# Mutating a helical minibinder against a hydrogenase maturation protease

Target, a hydrogenase maturation protease from Synechococcaceae: MTAVVIGFGNRLRRDDGAGQRLAEWLARRRRPGLVVRACHQLTPELVALLPAASRVLFIDASLALARPQLQPLLATPPSAAEPFSHALTPQQLLALAEQLLGAKPAAWQLLIPAHHLQLGEGLSPATAAACRAAWPLLRHWLKGDA

Starting minibinder, 75 residues: MSEKEKEKEKELEEIRKAIREFSTKVVKKLMKYKEIAKKKGISEEEVKKFILEYLKDAEKIIKEFFEAEEKVERQ

Modelled complex:
């Protein structure tokens, strides 16, 4: 069974790129049985990765967070009014995967503290440190016991 | 930071918005296709296979497009 990691965020907005950065670092390790994507935003086509997956991890930057957090996610049904007119949340992507493809991977998110979101590249020192601190949580999830 | 970089960010964001709007329209049509296929007795597995193959190709195309944009920016 395949595990999927999707790191997302706008890397042209400083710390908002943290999820992508961590996903890129993971992808370079070329771990067997792991599919990794680093993307600017969640779009509906990403559900194509989920039918073969037993588990999925979303990596995202989060304001007002003191330390990295690894949390389970549940699918949230799409809003009846506007399900896809803007960028998706992980929970909405999960609901779409079930609705279109019957996919129900066990889902988690890894939240990385963000501090600076202004236009620009590169993580602040605090967020870079948070990415390093998040690595043990990521390794724990990769073992399948998260 | 530079005026050139700000203009490039704006252009990329417009392209991302257009792709998002297109993806939204396609997903709505795929949901309608599922409804029509169910009423016509097309198997759920055939419908899922078609949708999955389309979305796999679309995901790859979008990913490759933005990877090419990143390489141009690094030149």
């Amino acid at each position: 069974m395949t595990a999927v990691v999707i790191g997302f965020g706008n890397r042209l907005r400083r710390d908002d790129g943290a999820g992508q950065r961590l996903a890129e670092w993971l992808a370079r390790r070329r771990r067997p049985g792991l599919v990794v994507r680093a993307c600017h935003q969640l779009t509906p086509e990403l559900v194509a990765l989920l039918p073969a997956a037993s588990r999925v991890l979303f990596i995202d930057a989060s304001l007002a967070l003191a330390r990295p957090q690894l949390q389970p996610l549940l699918a949230t049904p799409p809003s009846a009014a506007e399900p896809f007119s803007h960028a998706l949340t992980p929970q909405q992507l999960l609901a779409l995967a079930e609705q279109l493809l019957g996919a129900k991977p066990a889902a988690w998110q890894l939240l990385i503290p963000a501090h600076h979101l202004q236009l620009g590249e590169g993580l602040s020192p605090a967020t870079a440190a948070a990415c390093r601190a998040a690595w043990p949580l990521l390794r724990h999830w990769l073992k399948g016991d998260a | 930071m530079s005026e050139k970089e700000k203009e490039k960010e704006k252009e990329l964001e417009e392209i991302r918005k257009a792709i998002r709007e297109f993806s939204t329209k396609v997903v709505k049509k795929l949901m309608k296709y599922k409804e029509i296929a169910k009423k016509k007795g097309i198997s759920e597995e055939e419908v899922k296979k078609f949708i999955l193959e389309y979305l796999k190709d679309a995901e790859k195309i979008i990913k490759e497009f933005f990877e090419a944009e990143e390489k141009v920016e690094r030149q």

The site has a largely nonpolar side, formed by target Pro44, Val47, Ala48, Phe84, Leu96, Leu100 and Leu101, with Glu45 and Gln99 alongside. Target loops supply a more mixed surface that includes Asn10 to Arg13, His40, Gln41, His86 and Leu119 to Glu121. The binder lays two helices across the site.

Nothing here is measured in the lab: the structures are predicted, and each effect is judged from the model's assessment of the interface. Each round mutates the incumbent, the best design so far.

## Round 1: K34S

K34S is computed to be neutral, so the starting design remains the incumbent. Binder Lys34, in helix 1, hydrogen-bonds to the backbone of target Gln99 and rests against Leu100. The much shorter serine keeps no stable contact with the target. The lysine's interactions therefore seem to add little, perhaps because holding a flexible side chain in place costs about as much as they return.

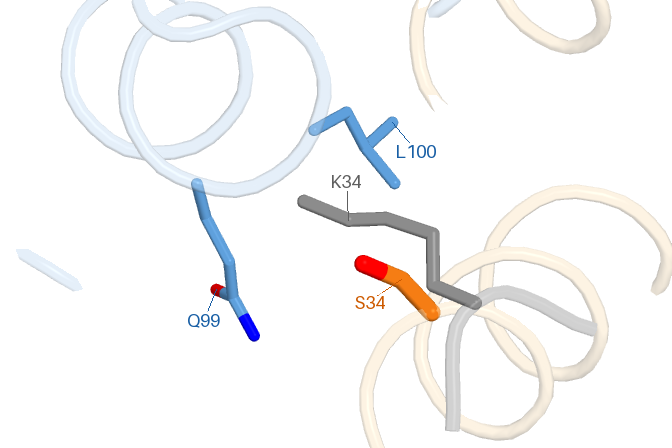
K34S, with the old side chain in gray, the new one in orange, and target Gln99 and Leu100 in blue. Dashes in these pictures mark polar contacts in a single prediction; the text follows the consensus of the predictions, so the two can differ.

## Round 2: I51P

With I51P, computed binding goes down sharply, and the mutation is dropped. Binder Ile51, in helix 2, sits against target Leu100 and Leu101, whereas proline only grazes Leu101. Binder Leu52 also loses target Ala48, and new contacts from binder Glu9 and Leu55 do not compensate. Proline lacks the backbone NH that a helix needs, so the likely cost is a disturbed helix as well as lost hydrophobic packing.

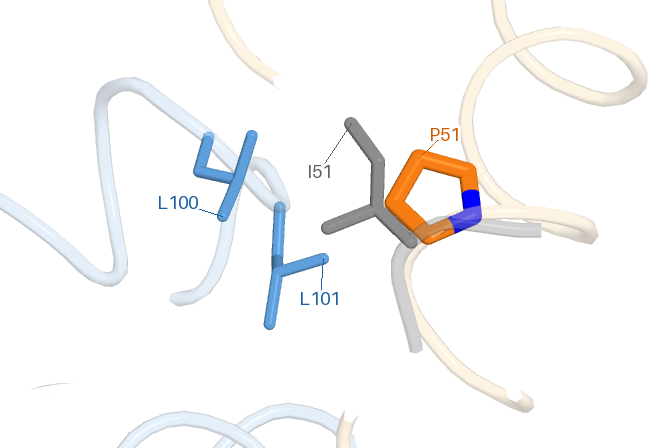
I51P beside target Leu100 and Leu101.

## Round 3: K48Y

The calculation strongly disfavors K48Y, and the lysine stays. Binder Lys48, in helix 2, lies against target Leu101, presumably through the nonpolar part of its side chain. The tyrosine variant cannot be placed reliably, leaving no new contacts to compare. A rigid ring may not fit where a flexible chain does, but that is conjecture.

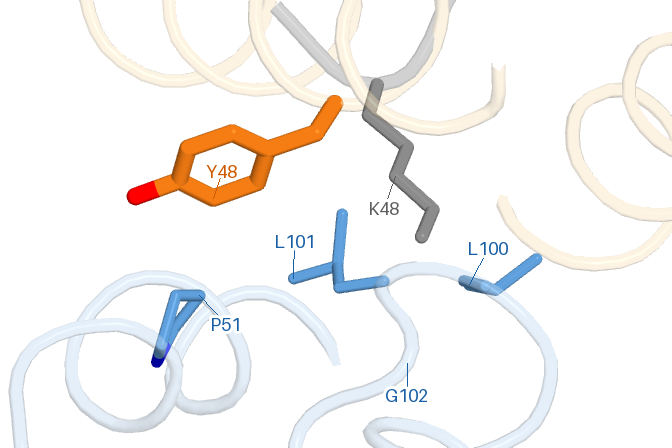
K48Y with target Pro51, Leu100, Leu101 and Gly102.

## Round 4: E9G

E9G leaves computed binding about where it was and is not kept. Binder Glu9, in helix 1, touches target Leu12, and that contact all but disappears with glycine. Since the whole side chain can go without a clear penalty, this packing appears dispensable.

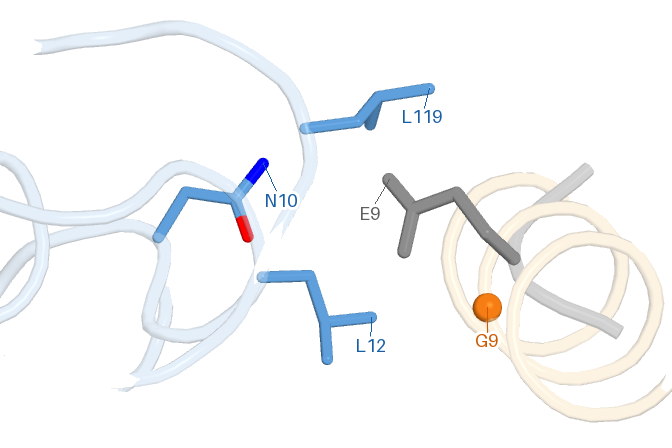
E9G near target Asn10, Leu12 and Leu119.

## Round 5: M31F

M31F outperforms the starting design in silico and becomes the incumbent. Binder Met31, in helix 1, meets only target Gln99. Phenylalanine keeps that contact and also reaches target Leu96 and Leu100. A broad aromatic ring suits such a leucine surface, and burying more of it plausibly explains the gain.

The binder also shifts on the target. Binder Leu30 now meets target Leu100, binder Leu55 meets target Val47, and binder Glu9 trades target Leu12 for a salt bridge with Arg13. Meanwhile, binder Arg16 leaves target His40, and binder Arg20 loses its hydrogen bond to target Gln41. Some of the effect may come from this rearrangement.

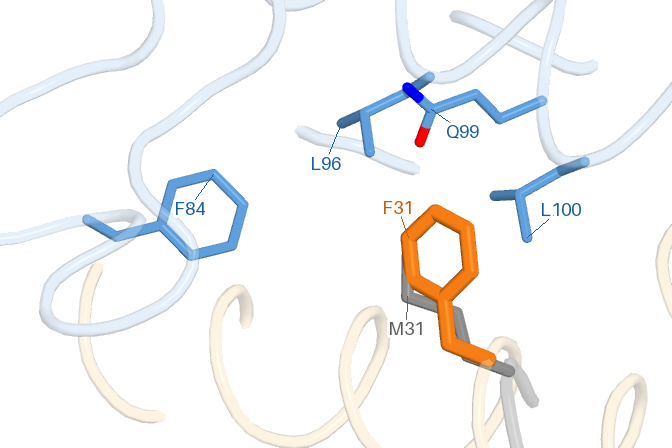
M31F among target Phe84, Leu96, Gln99 and Leu100.

## Round 6: E21N

E21N is expected to hurt badly relative to the M31F incumbent and is discarded. Binder Glu21, in helix 1, has no persistent contact with the target, and the variant's placement is uncertain, so the contacts do not explain the result. Asparagine is a poorer helix former than glutamate, and the lost charge may also matter within the binder.

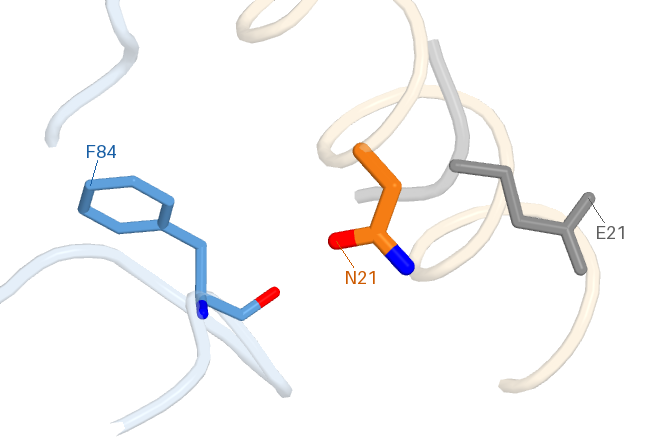
E21N shown with target Phe84.

## Round 7: R20N

R20N is computed to be favorable, making M31F/R20N the incumbent. Before the mutation, binder Arg20 in helix 1 only leans on target His86. Asparagine retains that contact and restores the hydrogen bond to target Gln41 that was lost in round 5. Its short amide may suit the spacing in the shifted pose better than a long, charged chain does. Elsewhere, binder Leu12 gains contact with the target's own Leu12, while binder Glu73 comes close to the similarly charged target Glu121.

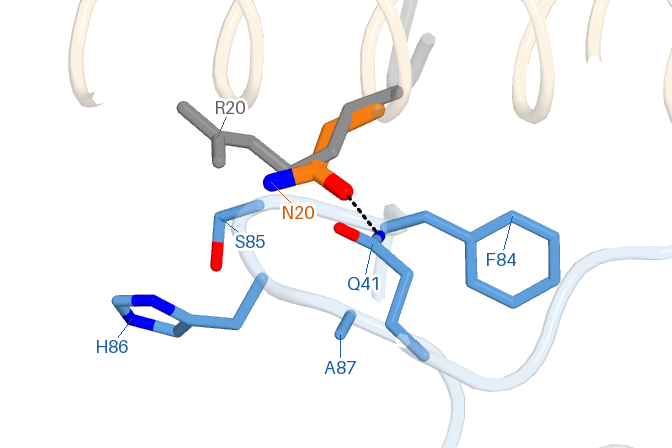
R20N with target Gln41, Phe84, Ser85, His86 and Ala87.

## Round 8: L55V

The calculation barely distinguishes L55V from the incumbent, which stands. Binder Leu55, in helix 2, covers target Pro44, Glu45, Val47 and Ala48. The smaller valine reaches only Glu45, so the full spread of the leucine's packing does not seem necessary.

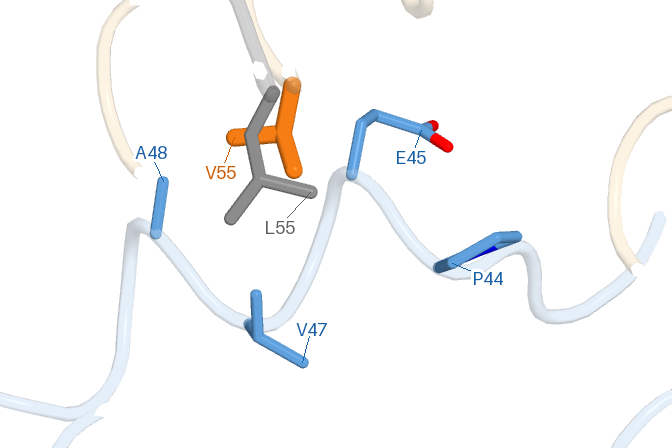
L55V opposite target Pro44, Glu45, Val47 and Ala48.

## Round 9: E69D

E69D underperforms by a wide margin in silico and is set aside. Binder Glu69, in helix 2, only brushes target Leu12 and His40, and the aspartate variant yields no dependable model of the complex. Such faint contacts do not account for the loss. Aspartate keeps the charge but is shorter and less suited to a helix, so an effect on the binder's structure is possible.

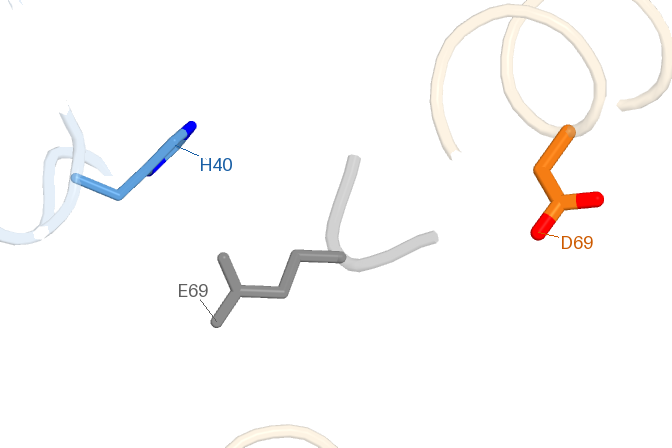
E69D near target His40, with the variant superimposed on the earlier design's pose.

## Round 10: S23F

S23F is computed to be highly unfavorable, so serine is retained. Binder Ser23, in helix 1, sits against target Pro44. Phenylalanine adds target Thr43, and binder Phe66 and Glu69 gain contacts with target Thr43 and His40, respectively. However, binder Asn20 loses its hydrogen bond to target Gln41, binder Val26 leaves target Pro44, and the Leu12 residues of the two chains separate. The ring probably acts as a wedge in a tight spot, making contacts at its neighbors' expense.

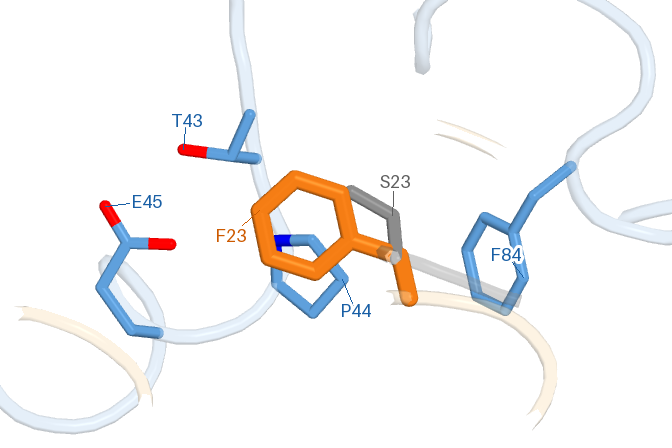
S23F with target Thr43, Pro44, Glu45 and Phe84.

## Round 11: I19L

Computed binding goes down steeply with I19L, and the incumbent is unchanged. Binder Ile19, in helix 1, lightly touches target Gln41 and Thr43. Leucine holds no lasting contact, and the binder moves.

Binder Met1 and Glu9 now meet target Leu12, and binder Arg16 meets target His40. In exchange, the binder loses its Glu9 salt bridge to target Arg13, its Asn20 hydrogen bond to target Gln41 and its Leu12 contact with target Leu12. The two side chains are isomers, which suggests that branching here influences how the helix seats.

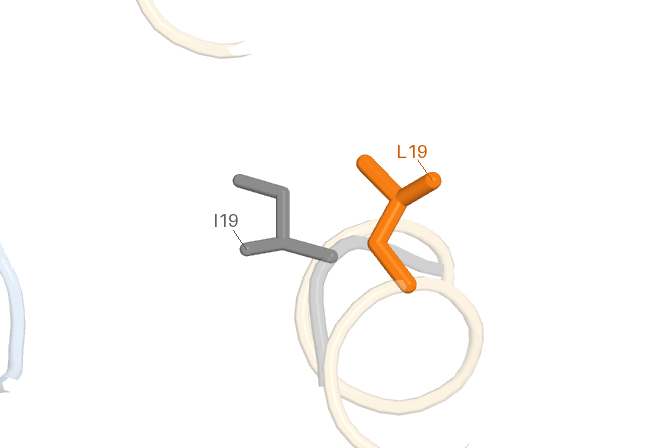
I19L, with the old binder superimposed on the new pose and no target residue near enough to draw.

## Round 12: L55N

L55N is disfavored by the calculation and is not carried forward. Binder Leu55 spans target Pro44, Glu45, Val47 and Ala48, while asparagine keeps only Glu45. Binder Ile62 also loses target Glu45, although binder Thr24 gains packing against target Phe84. Valine has the same reduced footprint at position 55 without a penalty, so polarity is the likelier problem: an amide is costly to shield from water beside a mostly nonpolar patch.

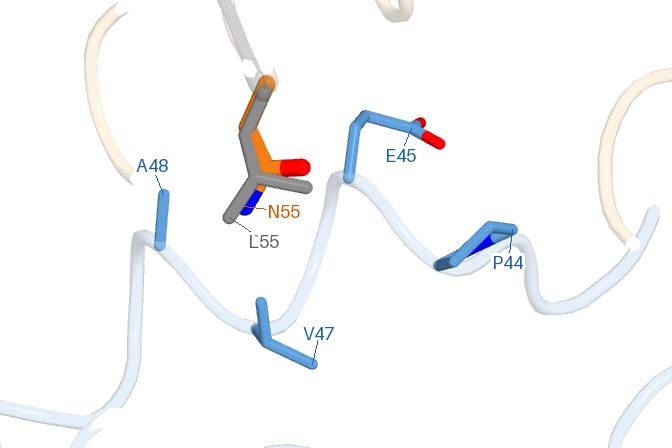
L55N beside target Pro44, Glu45, Val47 and Ala48.

## Round 13: S23T

S23T is expected to hurt severely and is rejected. Binder Ser23 rests on target Pro44, but the threonine variant's position is too uncertain for its contacts to be read. Together with S23F, the result suggests that there is little room here, even for an extra methyl group.

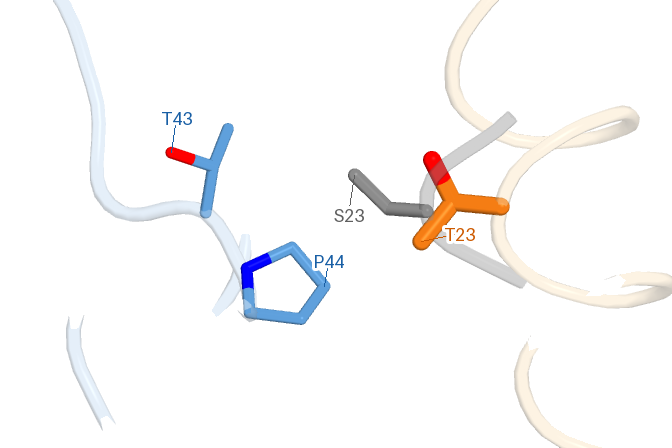
S23T near target Thr43 and Pro44, with the variant overlaid on the earlier design's pose.

## Round 14: E9V

E9V performs about as well as the incumbent in silico, and glutamate stays. At this stage, binder Glu9 lies against target Arg13 and forms a salt bridge with it. Valine cannot pair with the charge and only skims target Arg13 and Leu119. As with E9G, the position seems tolerant, perhaps because water competes effectively with the salt bridge.

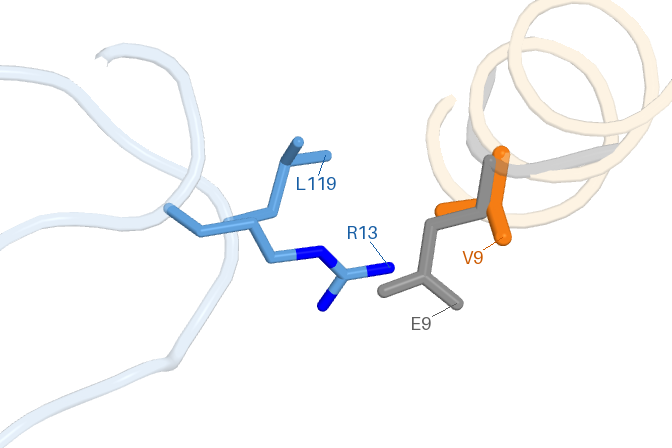
E9V with target Arg13 and Leu119.

## Round 15: E73F

Computed binding goes up with E73F, and the incumbent becomes M31F/R20N/E73F. Binder Glu73, in helix 2, touches target Leu12 but places its negative charge near target Glu121. Phenylalanine keeps the Leu12 contact and extends across target Leu119, Gly120 and Glu121. The gain probably reflects both relief of repulsion and added nonpolar packing, which this mutation cannot separate. In helix 1, binder Leu12 moves from target Leu12 to Leu119, and binder Arg16 gains packing and a hydrogen bond with target Asn10.

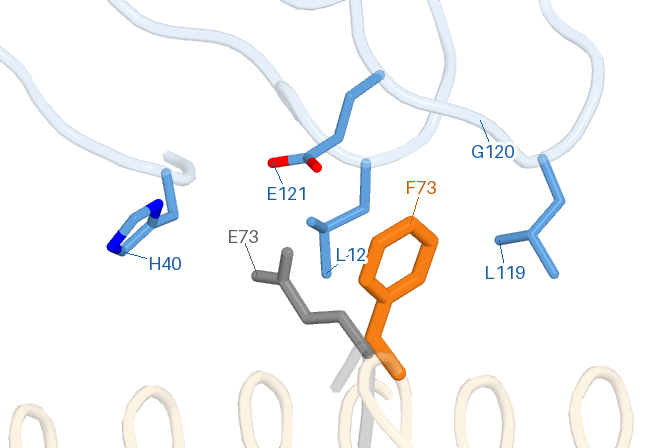
E73F among target Leu12, His40, Leu119, Gly120 and Glu121.

## Round 16: L55I

L55I is expected to make little difference, so leucine remains. In this incumbent, binder Leu55 contacts target Glu45, Val47 and Ala48. Isoleucine keeps Glu45 and Ala48, and binder Val26 slips off target Pro44. Alongside the valine and asparagine results, this suggests that aliphatic character matters more than exact shape at position 55.

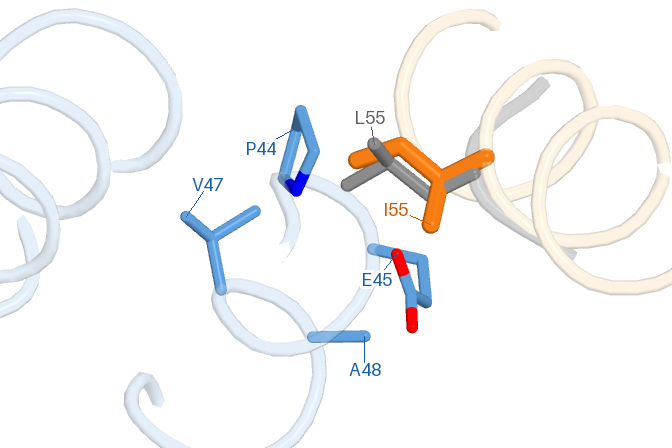
L55I facing target Pro44, Glu45, Val47 and Ala48.

## Round 17: K8M

K8M brings no clear change in computed binding and is not adopted. Binder Lys8, in helix 1, scarcely reaches target Leu119, whereas methionine settles against it. At the same time, binder Arg16 loses its packing and hydrogen bond with target Asn10, as well as its hydrogen bond to the backbone of target His40. The gain and the losses may cancel.

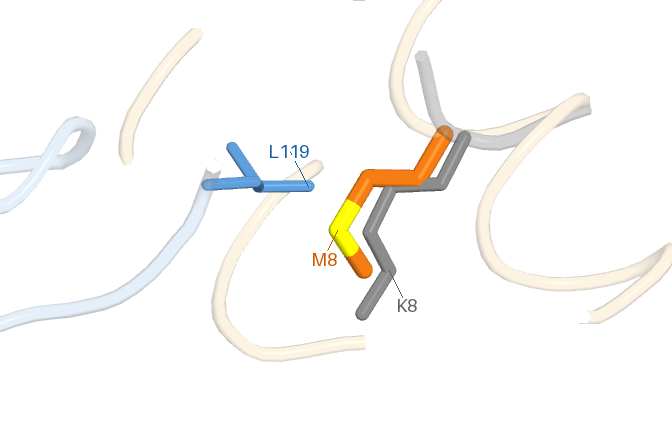
K8M next to target Leu119.

## The final design

The best design overall carries M31F/R20N/E73F. It far outperforms the starting design in silico, and its interface is predicted with confidence.

Final sequence: MSEKEKEKEKELEEIRKAINEFSTKVVKKLFKYKEIAKKKGISEEEVKKFILEYLKDAEKIIKEFFEAEEKVFRQ

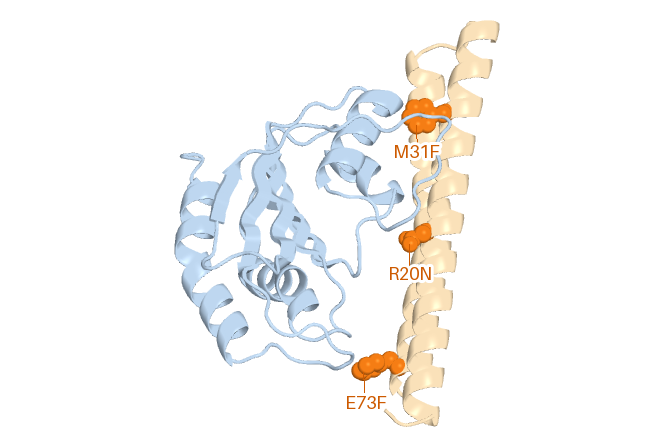
The final complex, with the target in pale blue, the binder in pale orange and the M31F/R20N/E73F side chains as orange spheres.

## What this target wants from a binder

The predictions favor aromatic side chains on two separate patches. Binder Phe31 covers target Leu96, Gln99 and Leu100, within a nonpolar region also served by binder Val27, Leu30 and Ile51. Binder Phe73 covers target Leu12 and the Leu119 to Glu121 loop, where it is preferred to a negative charge. At binder position 20, the calculation favors a short amide that hydrogen-bonds to target Gln41.

Binder position 23 does best as a small serine against target Pro44. Position 55 calls for an aliphatic side chain near target Glu45 and Ala48, with leucine, isoleucine and valine about equal. Binder positions 8, 9 and 34 tolerate the substitutions tried, even when a salt bridge or hydrogen bond is lost.

The predictions argue against proline at binder position 51, tyrosine at 48, extra bulk at 23 and a polar amide at 55. They also favor keeping binder Ile19, Glu21 and Glu69, where modest changes carry large computed penalties despite little direct contact with the target.